Reading a binder's interface on a cystatin-domain protein

The surface that this binder covers is a patchwork: exposed strands carrying greasy and acidic side chains, flanked by loops, with a single histidine contributed by a helix. It belongs to a cystatin domain-containing protein from the tree Tetracentron sinense, and the sequence used may be one domain of it. Cystatins are best known as inhibitors of cysteine proteases.

Target sequence: MAIVEVNVGNWRATLTGVWEPIIDVKNPHVLEIGEFAVTEHNKEAKTHLKFKSVVRGATQIVAAGVNYLLVVAAMDGGVTKYYEAGVYESCMGYKKLTSFNNILG

The binder is an 85-residue minibinder, and the first parent sequence is the starting design.

Starting binder sequence: NKYKEAKKRIEYEYKQVLKDVKKGKKEGKDSRKILSKALHKSLDSMRNYFKKAGIPELPKKKRDELSDLVNKKNKEISKEVLKNN

Backbone model:
């Protein structure tokens, strides 16, 4: 899992929260993060996945932002597949895809 | 001034985090978990406010200053909450 963290002085020891489960994966903002992850992955990997839903996920407070770790469902050529996606989102609106991996069952 | 209003909002959100932590401690909840939950709520609230207030349209320098202030406040409250047994 790739996590975008700002390591400034002792902030990690102070703000290091556990990863907290996302209770409502249908929350519009969570869906926005999931869709962002698939869109960014498509650009980077030159794929054509179609975002479907967020199955589960967790968040972690970092500096002025949040790391998301989501399991997303996306269509790949008519077949639903599952991916683990990491996304950093700052409170200023910046987002960055930090990881994207197919989940093997 | 969007920048000055954003700073006021950050101060407001800091006070709300303290309020939420105090409530959670009265309910006997784990201090780290209530702080994490309160900070998540606050960051979500600030993000929504900043988007509506046009903060992403500010120059990068101003946006970086606001991010640094948020980080500073989060560090301060985290140290305060986790040090108070």
């Amino acid at each position: 899992m790739a996590i975008v963290e700002v390591n400034v002085g002792n902030w990690r020891a102070t703000l290091t929260g556990v990863w907290e489960p996302i209770i409502d994966v249908k929350n519009p903002h969570v869906l926005e993060i999931g869709e962002f992850a698939v869109t960014e992955h498509n650009k980077e990997a030159k794929t054509h996945l179609k975002f479907k839903s967020v199955v589960r996920g967790a968040t972690q407070i970092v500096a002025a932002g949040v790391n998301y770790l989501l399991v997303v469902a996306a269509m790949d050529g008519g077949v639903t597949k599952y991916y683990e996606a990491g996304v950093y989102e700052s409170c200023m609106g910046y987002k960055k895809l930090t990881s994207f991996n197919n989940i093997l069952g | 001034n969007k920048y000055k209003e954003a700073k006021k909002r950050i101060e407001y959100e800091y006070k709300q985090v303290l309020k939420d932590v105090k409530k959670g401690k009265k309910e006997g909840k784990d201090s780290r978990k209530i702080l994490s939950k309160a900070l998540h709520k606050s960051l979500d609230s600030m993000r929504n406010y900043f988007k509506k207030a046009g903060i992403p349209e500010l120059p990068k320098k101003k946006r970086d200053e606001l991010s640094d202030l948020v980080n500073k406040k989060n560090k301060e409250i985290s140290k305060e909450v986790l040090k108070n047994n």

Two binder helices do most of the work. On the second, Ser36 hydrogen-bonds to target Glu20, Leu39 and Leu43 pack on target Ile61, and His40 sits over Thr59, Ile61 and Val66. Further along, Arg47 pairs with target Glu89 and also meets His29, while Phe50 covers Cys91 and Met92. On the third helix, Leu66 lies on Met92, Val70 on Ala64 and Cys91, Asn71 on Ala63, and Ser78 on Thr14.

Every structure and every verdict below is computed, and no experiment stands behind any of them. A candidate replaces the parent sequence only when it is predicted to bind better.

1. The first candidate carries R32N and I55M. In the parent sequence, Arg32 on the second helix lightly grazes target Thr14 and Leu15, and Ile55, in the loop after that helix, just reaches Met92. In the R32N, I55M variant, recognition of the target is predicted to be poorer than in the parent sequence, which stays. The model finds no binding arrangement it trusts. Asparagine gives up arginine's charge and length, which may matter, but the two mutations cannot be separated.

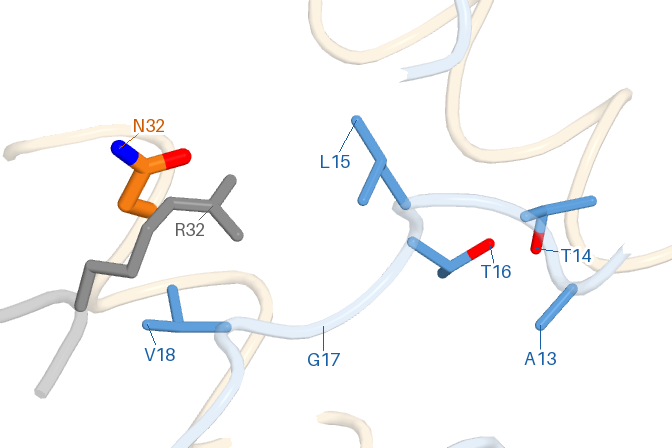
Close-up of R32N near target Ala13, Thr14, Leu15 and Val18, with the old side chain gray, the new one orange and the target's residues blue. These views use one predicted model apiece and draw its polar contacts as dashes; the discussion ignores those that don't recur across predictions.

2. The next candidate combines R47I with L66K. Arg47 hydrogen-bonds to target His29 and forms a salt bridge with Glu89; Leu66 packs on Met92. With R47I and L66K, binding is predicted to deteriorate versus the parent sequence, which is kept. No reliable pose emerges. Isoleucine cannot pair with Glu89, and lysine puts a charge where a greasy side chain met Met92, so either mutation could be responsible.

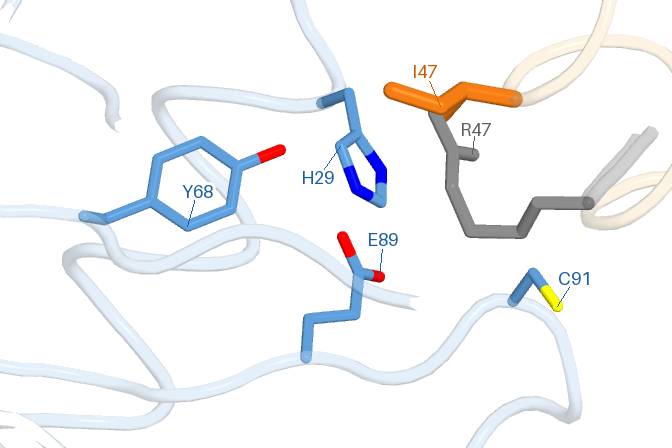
Close-up of R47I, the variant laid onto the earlier design's pose, with target His29, Tyr68, Glu89 and Cys91.

3. Here R32Y is tried alone, at the position that grazes Thr14 and Leu15. If R32Y goes ahead, the parent sequence is expected to be the better binder of the target, so it remains. The complex is not modelled with confidence. Tyrosine is large and aromatic but uncharged, and losing the positive charge is one plausible cost.

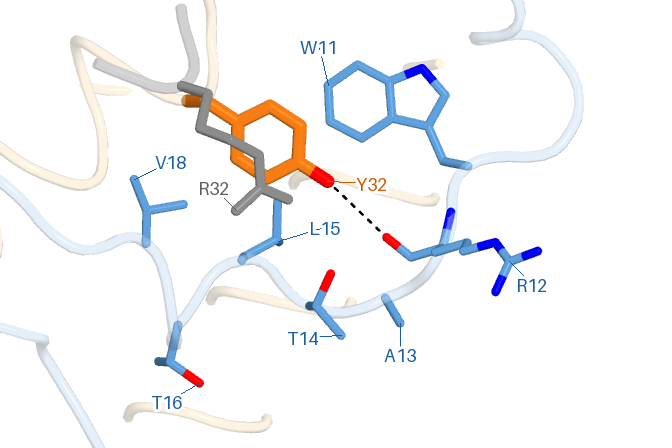
Close-up of R32Y with target Trp11, Thr14, Leu15 and Val18 among the residues drawn.

4. This candidate is N71E. Asn71, on the third helix, packs on target Ala63. Given N71E, the model expects improved binding, and the mutation is carried forward in a new parent sequence. Glu71 still rests on Ala63, while Leu43 across on the second helix now also packs on Ala64 and Gly65. That extra nonpolar contact may help, though nothing at position 71 itself explains the gain.

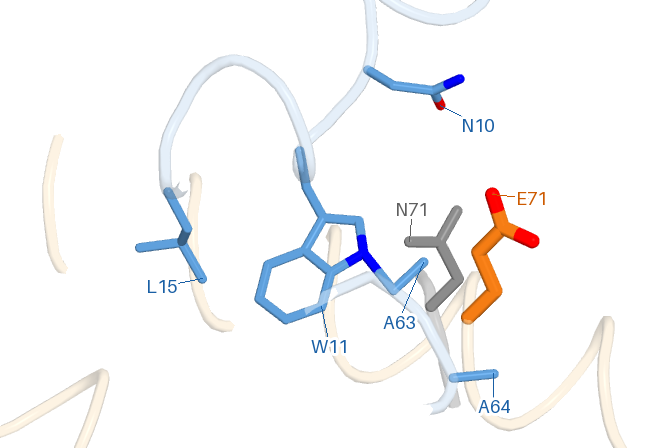
Close-up of N71E with target Asn10, Trp11, Leu15, Ala63 and Ala64.

5. Two third-helix mutations come together: S67D and E71K. Ser67 lightly touches target Ala64 and Met92, and Glu71 packs on Ala63. The prediction places S67D with E71K far below the parent sequence, which is retained. The model loses its grip on the pose. The pair adds a negative charge beside nonpolar neighbours and reverses the charge at 71; either could hurt, and the test does not say which.

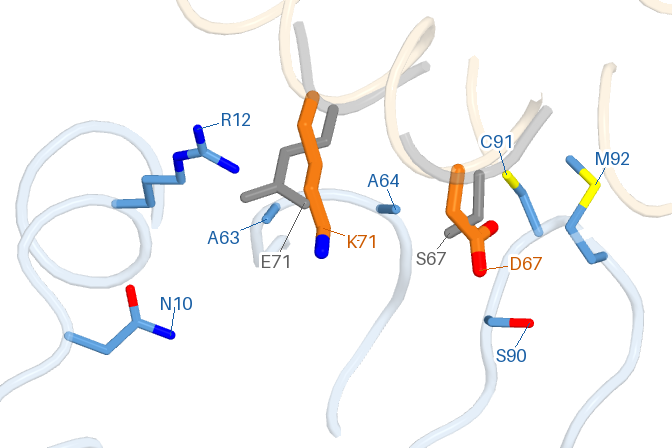
Close-up of E71K and S67D with target Ala63, Ala64, Cys91 and Met92 among the residues drawn.

6. R47H is now paired with N74V. Arg47 holds target His29 and Glu89, and Asn74, on the third helix, hydrogen-bonds to the backbone of Ala63. In the R47H, N74V variant, predicted recognition of the target is much poorer than in the parent sequence, which stays. No dependable interface is modelled. Histidine is shorter than arginine and often uncharged, and valine cannot make asparagine's hydrogen bond; the blame stays shared.

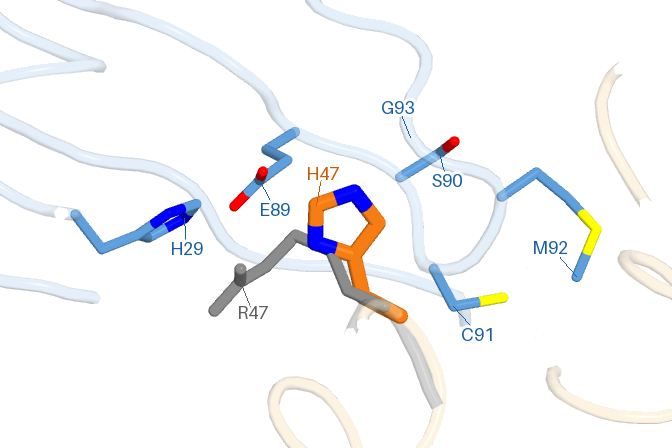
Close-up of R47H with target His29, Glu89, Ser90 and Cys91 among the residues drawn.

7. This candidate joins R32K to S42F, both on the second helix. In the current parent sequence Arg32 packs on target Val18, while Ser42 has no steady contact with the target. With R32K and S42F, binding is predicted to improve greatly over the parent sequence, and both mutations are carried forward. The pose shifts: Lys32 only grazes Trp11 and Val18, Phe42 still has no steady target contact, Ile55 now packs on Met92, and Leu43 leaves Gly65. Lysine keeps the positive charge, but these contacts do not account for so large a gain, nor show which mutation brings it.

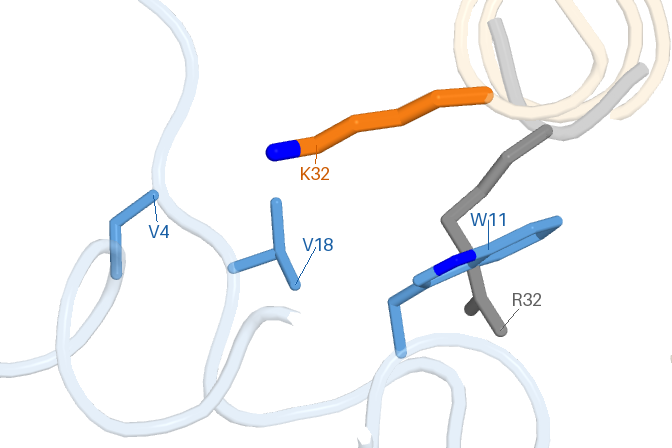
Close-up of R32K, the old binder laid onto the new pose, with target Val4, Trp11 and Val18.

8. K29E reverses a charge in a binder loop, where Lys29 has no steady contact with the target. If K29E goes ahead, the parent sequence is expected to be matched as a binder, with no gain to justify a change, so it stays. Glu29 makes no steady contact either, which fits the flat result.

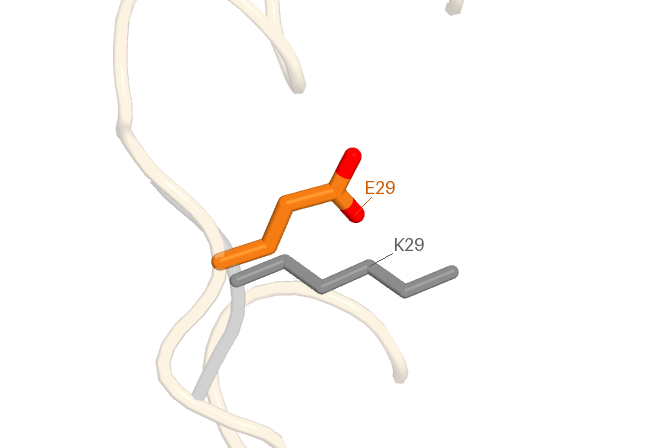
Close-up of K29E, where no target residue is close enough to be drawn.

9. R47K swaps one positive side chain for another. Arg47 packs on target His29 and Glu89 and forms a salt bridge with Glu89. Given R47K, the model expects greatly diminished binding, and the parent sequence is kept. Lys47 retains the salt bridge but loses the packing, even as Lys32 gains a contact with Val18. Charge alone therefore seems insufficient; arginine's broader, flat end group probably matters too.

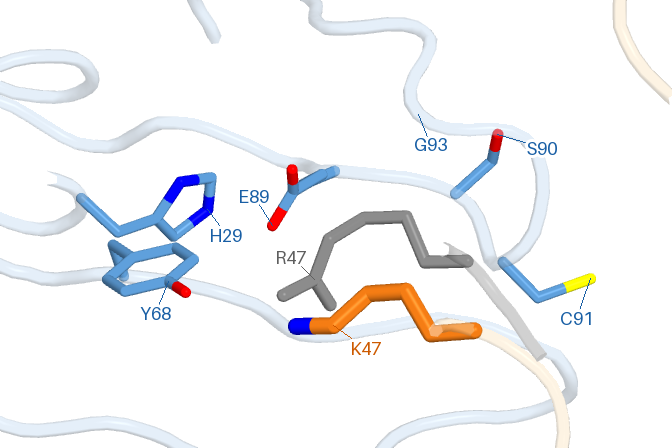
Close-up of R47K with target His29, Tyr68, Glu89 and Cys91 among the residues drawn.

10. S36D and S67L arrive together. Ser36 hydrogen-bonds to target Glu20, and Ser67 brushes Ala64, Cys91 and Met92. The prediction places S36D with S67L below the parent sequence, which remains. Leu67 does pack on Met92, and Arg47 gains contact with Cys91, but Asp36 sets a second negative charge close to Glu20. That repulsion is a likely cost, though the pair is not separated.

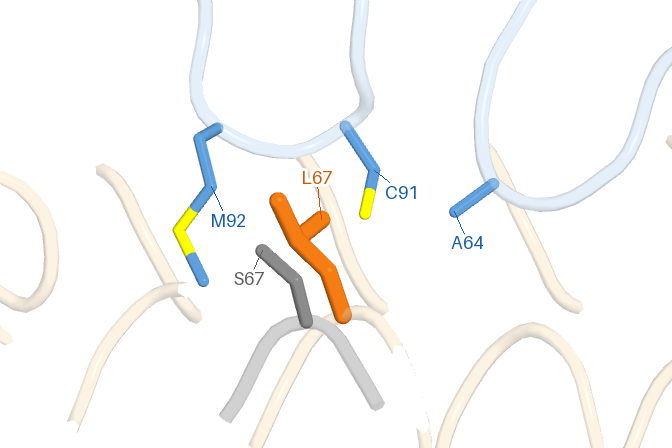
Close-up of S67L with target Ala64, Cys91 and Met92.

11. R63Q and V70L both fall on the third helix. Arg63 lightly touches target Met92, and Val70 packs on Ala64 and Cys91. In the R63Q, V70L variant, predicted recognition of the target is far poorer than in the parent sequence, which is retained. Gln63 touches Met92 much as before, whereas Leu70 keeps Cys91 but loses Ala64, as does Leu43. Leucine's extra bulk may fit badly here, although R63Q also removes a charge.

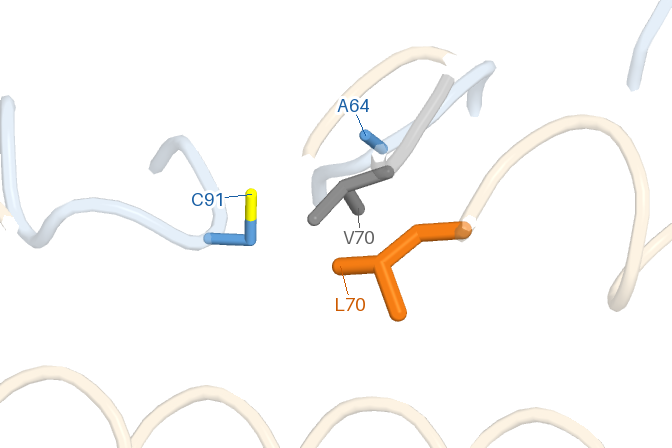
Close-up of V70L with target Ala64 and Cys91.

12. L39N is combined with L82Q. Leu39 packs on target Ile61, and Leu82, farther along the third helix, packs on Arg12. With L39N and L82Q, binding is predicted to hold about steady versus the parent sequence, which stays. Asn39 still packs on Ile61, Gln82 only skims Leu15, and Leu43 regains Gly65. Position 39 may tolerate a polar side chain, unless the two mutations offset each other.

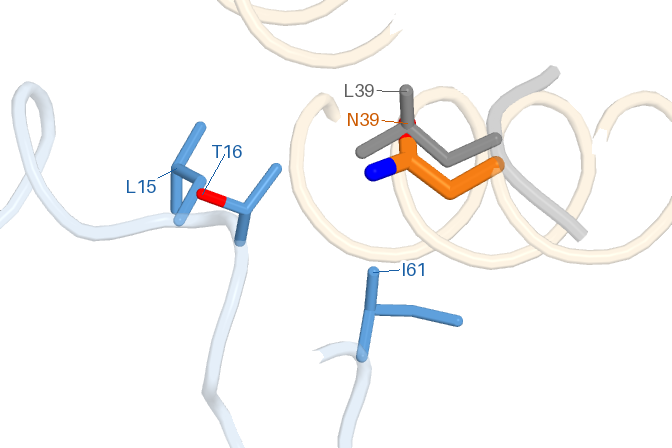
Close-up of L39N with target Leu15, Thr16 and Ile61.

13. R47D reverses the charge at the residue that packs on target His29 and Glu89 and pairs with Glu89. If R47D goes ahead, the parent sequence is expected to be by far the better binder, so it is kept. The model offers no trustworthy pose. Aspartate would face Glu89 with like charge, a probable source of repulsion.

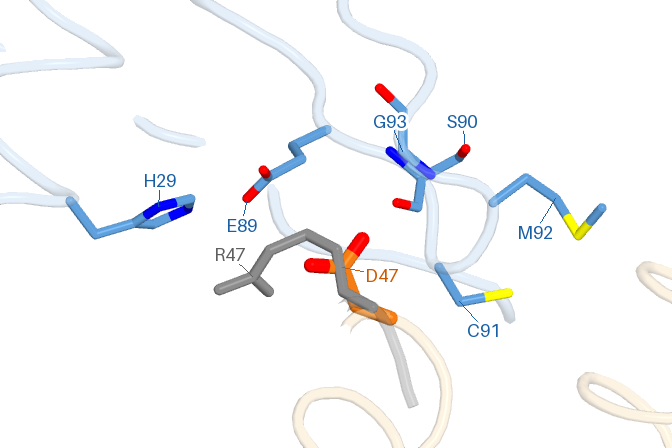
Close-up of R47D with target His29, Glu89, Cys91 and Met92 among the residues drawn.

14. V70N is tested alone, at the valine that packs on target Ala64 and Cys91. Given V70N, the model expects sharply diminished binding, and the parent sequence remains. The interface is no longer predicted with confidence. A polar amide probably suits this nonpolar contact poorly.

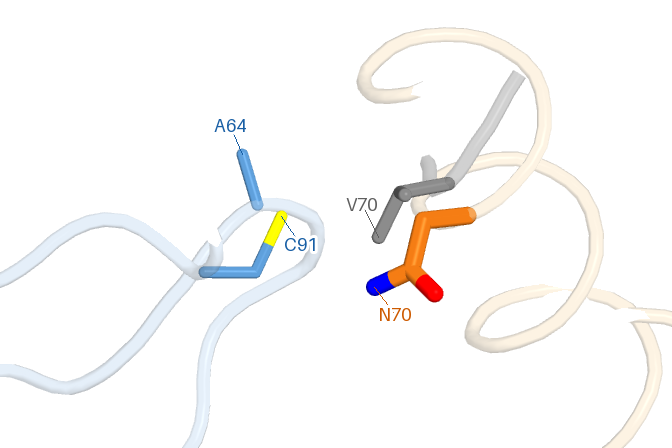
Close-up of V70N with target Ala64 and Cys91.

15. S36Q comes with L66Q. Ser36 hydrogen-bonds to target Glu20, and Leu66 grazes Met92. The prediction places S36Q with L66Q far below the parent sequence, which stays. No convincing complex forms in the model. Glutamine is bulkier than serine at 36 and more polar than leucine at 66, and either change could contribute.

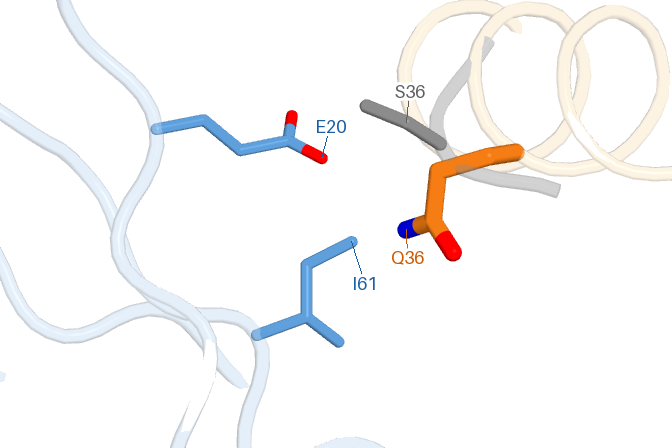
Close-up of S36Q, the variant laid onto the earlier design's pose, with target Glu20 and Ile61.

16. R47F puts an aromatic ring where Arg47 packs on target His29 and Glu89 and forms its salt bridge. In the R47F variant, predicted recognition of the target is far poorer than in the parent sequence, which is kept. The pose is again unreliable. Phenylalanine has bulk but no charge to offer Glu89, the likeliest shortcoming.

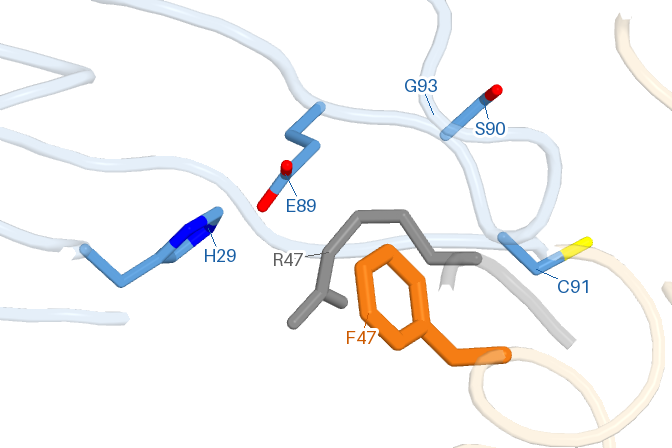
Close-up of R47F with target His29, Glu89, Ser90 and Cys91 among the residues drawn.

17. L39Q is paired with N74L. Leu39 packs on target Ile61, and Asn74 hydrogen-bonds to the backbone of Ala63. With L39Q and N74L, binding is predicted to improve greatly over the parent sequence, and both mutations are carried forward. Gln39 still packs on Ile61, and Leu74 trades the hydrogen bond for packing on Leu15. Leu43 moves from Ile61 and Ala64 to Gly65, while Pro56 and Arg63 now pack on Met92. Added nonpolar contact is a reasonable explanation, but the credit belongs to the pair.

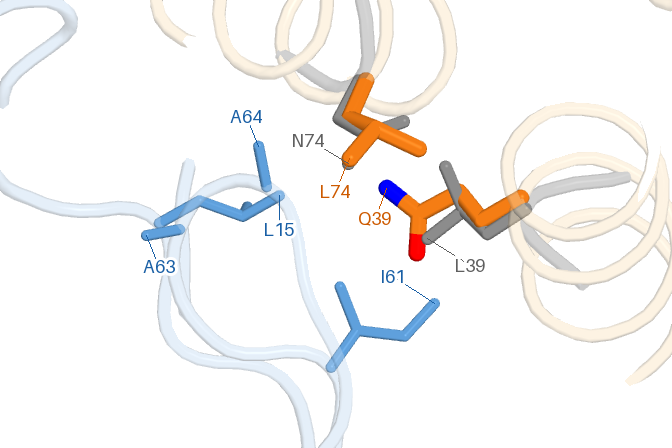
Close-up of N74L and L39Q, the old binder laid onto the new pose, with target Leu15, Ile61, Ala63 and Ala64.

The best design overall is this last candidate, which carries R32K, L39Q, S42F, N71E and N74L and is predicted to bind far better than the starting design.

Final binder sequence: NKYKEAKKRIEYEYKQVLKDVKKGKKEGKDSKKILSKAQHKFLDSMRNYFKKAGIPELPKKKRDELSDLVEKKLKEISKEVLKNN

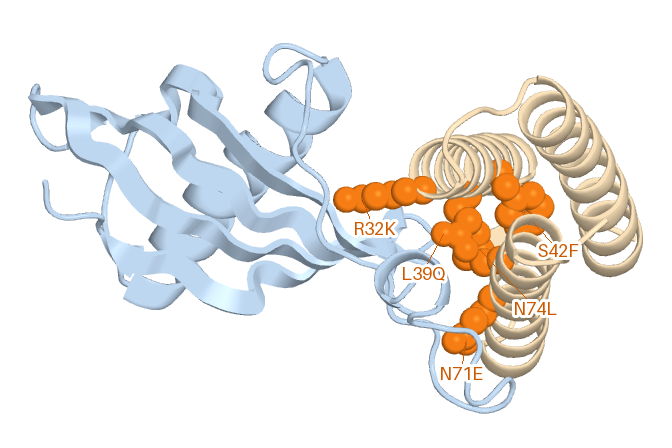
The whole final complex, target pale blue and binder pale orange, with the side chains that differ from the start shown as orange spheres.

What does this target want from a binder? The predictions favor, above all, arginine at position 47, facing target Glu89 and His29. Lysine, aspartate and phenylalanine each fail there on their own, so both positive charge and broad packing appear to be needed. Next comes valine at 70, against Ala64 and Cys91: asparagine alone is strongly disfavored, and leucine fares badly too, though only alongside R63Q.

Around Met92, the final model gathers Phe50, Ile55, Pro56 and Arg63, with Arg63 also hydrogen-bonding to Tyr94. This suggests mostly nonpolar cover. Near Leu15, Leu74 packs while Glu71 hydrogen-bonds to the backbone; glutamate at 71 is favored on its own evidence, leucine at 74 only together with L39Q. Position 39 seems to accept polar side chains that still rest on Ile61. At 36, small serine bonded to Glu20 is the safer choice, and an added acid there is best avoided. At 32, lysine is favored over uncharged replacements, but its benefit is tied to S42F.

The predictions thus advise keeping positive charge opposite Glu89, negative charge away from Glu20 and Glu89, and compact nonpolar packing over Ala64 and Cys91.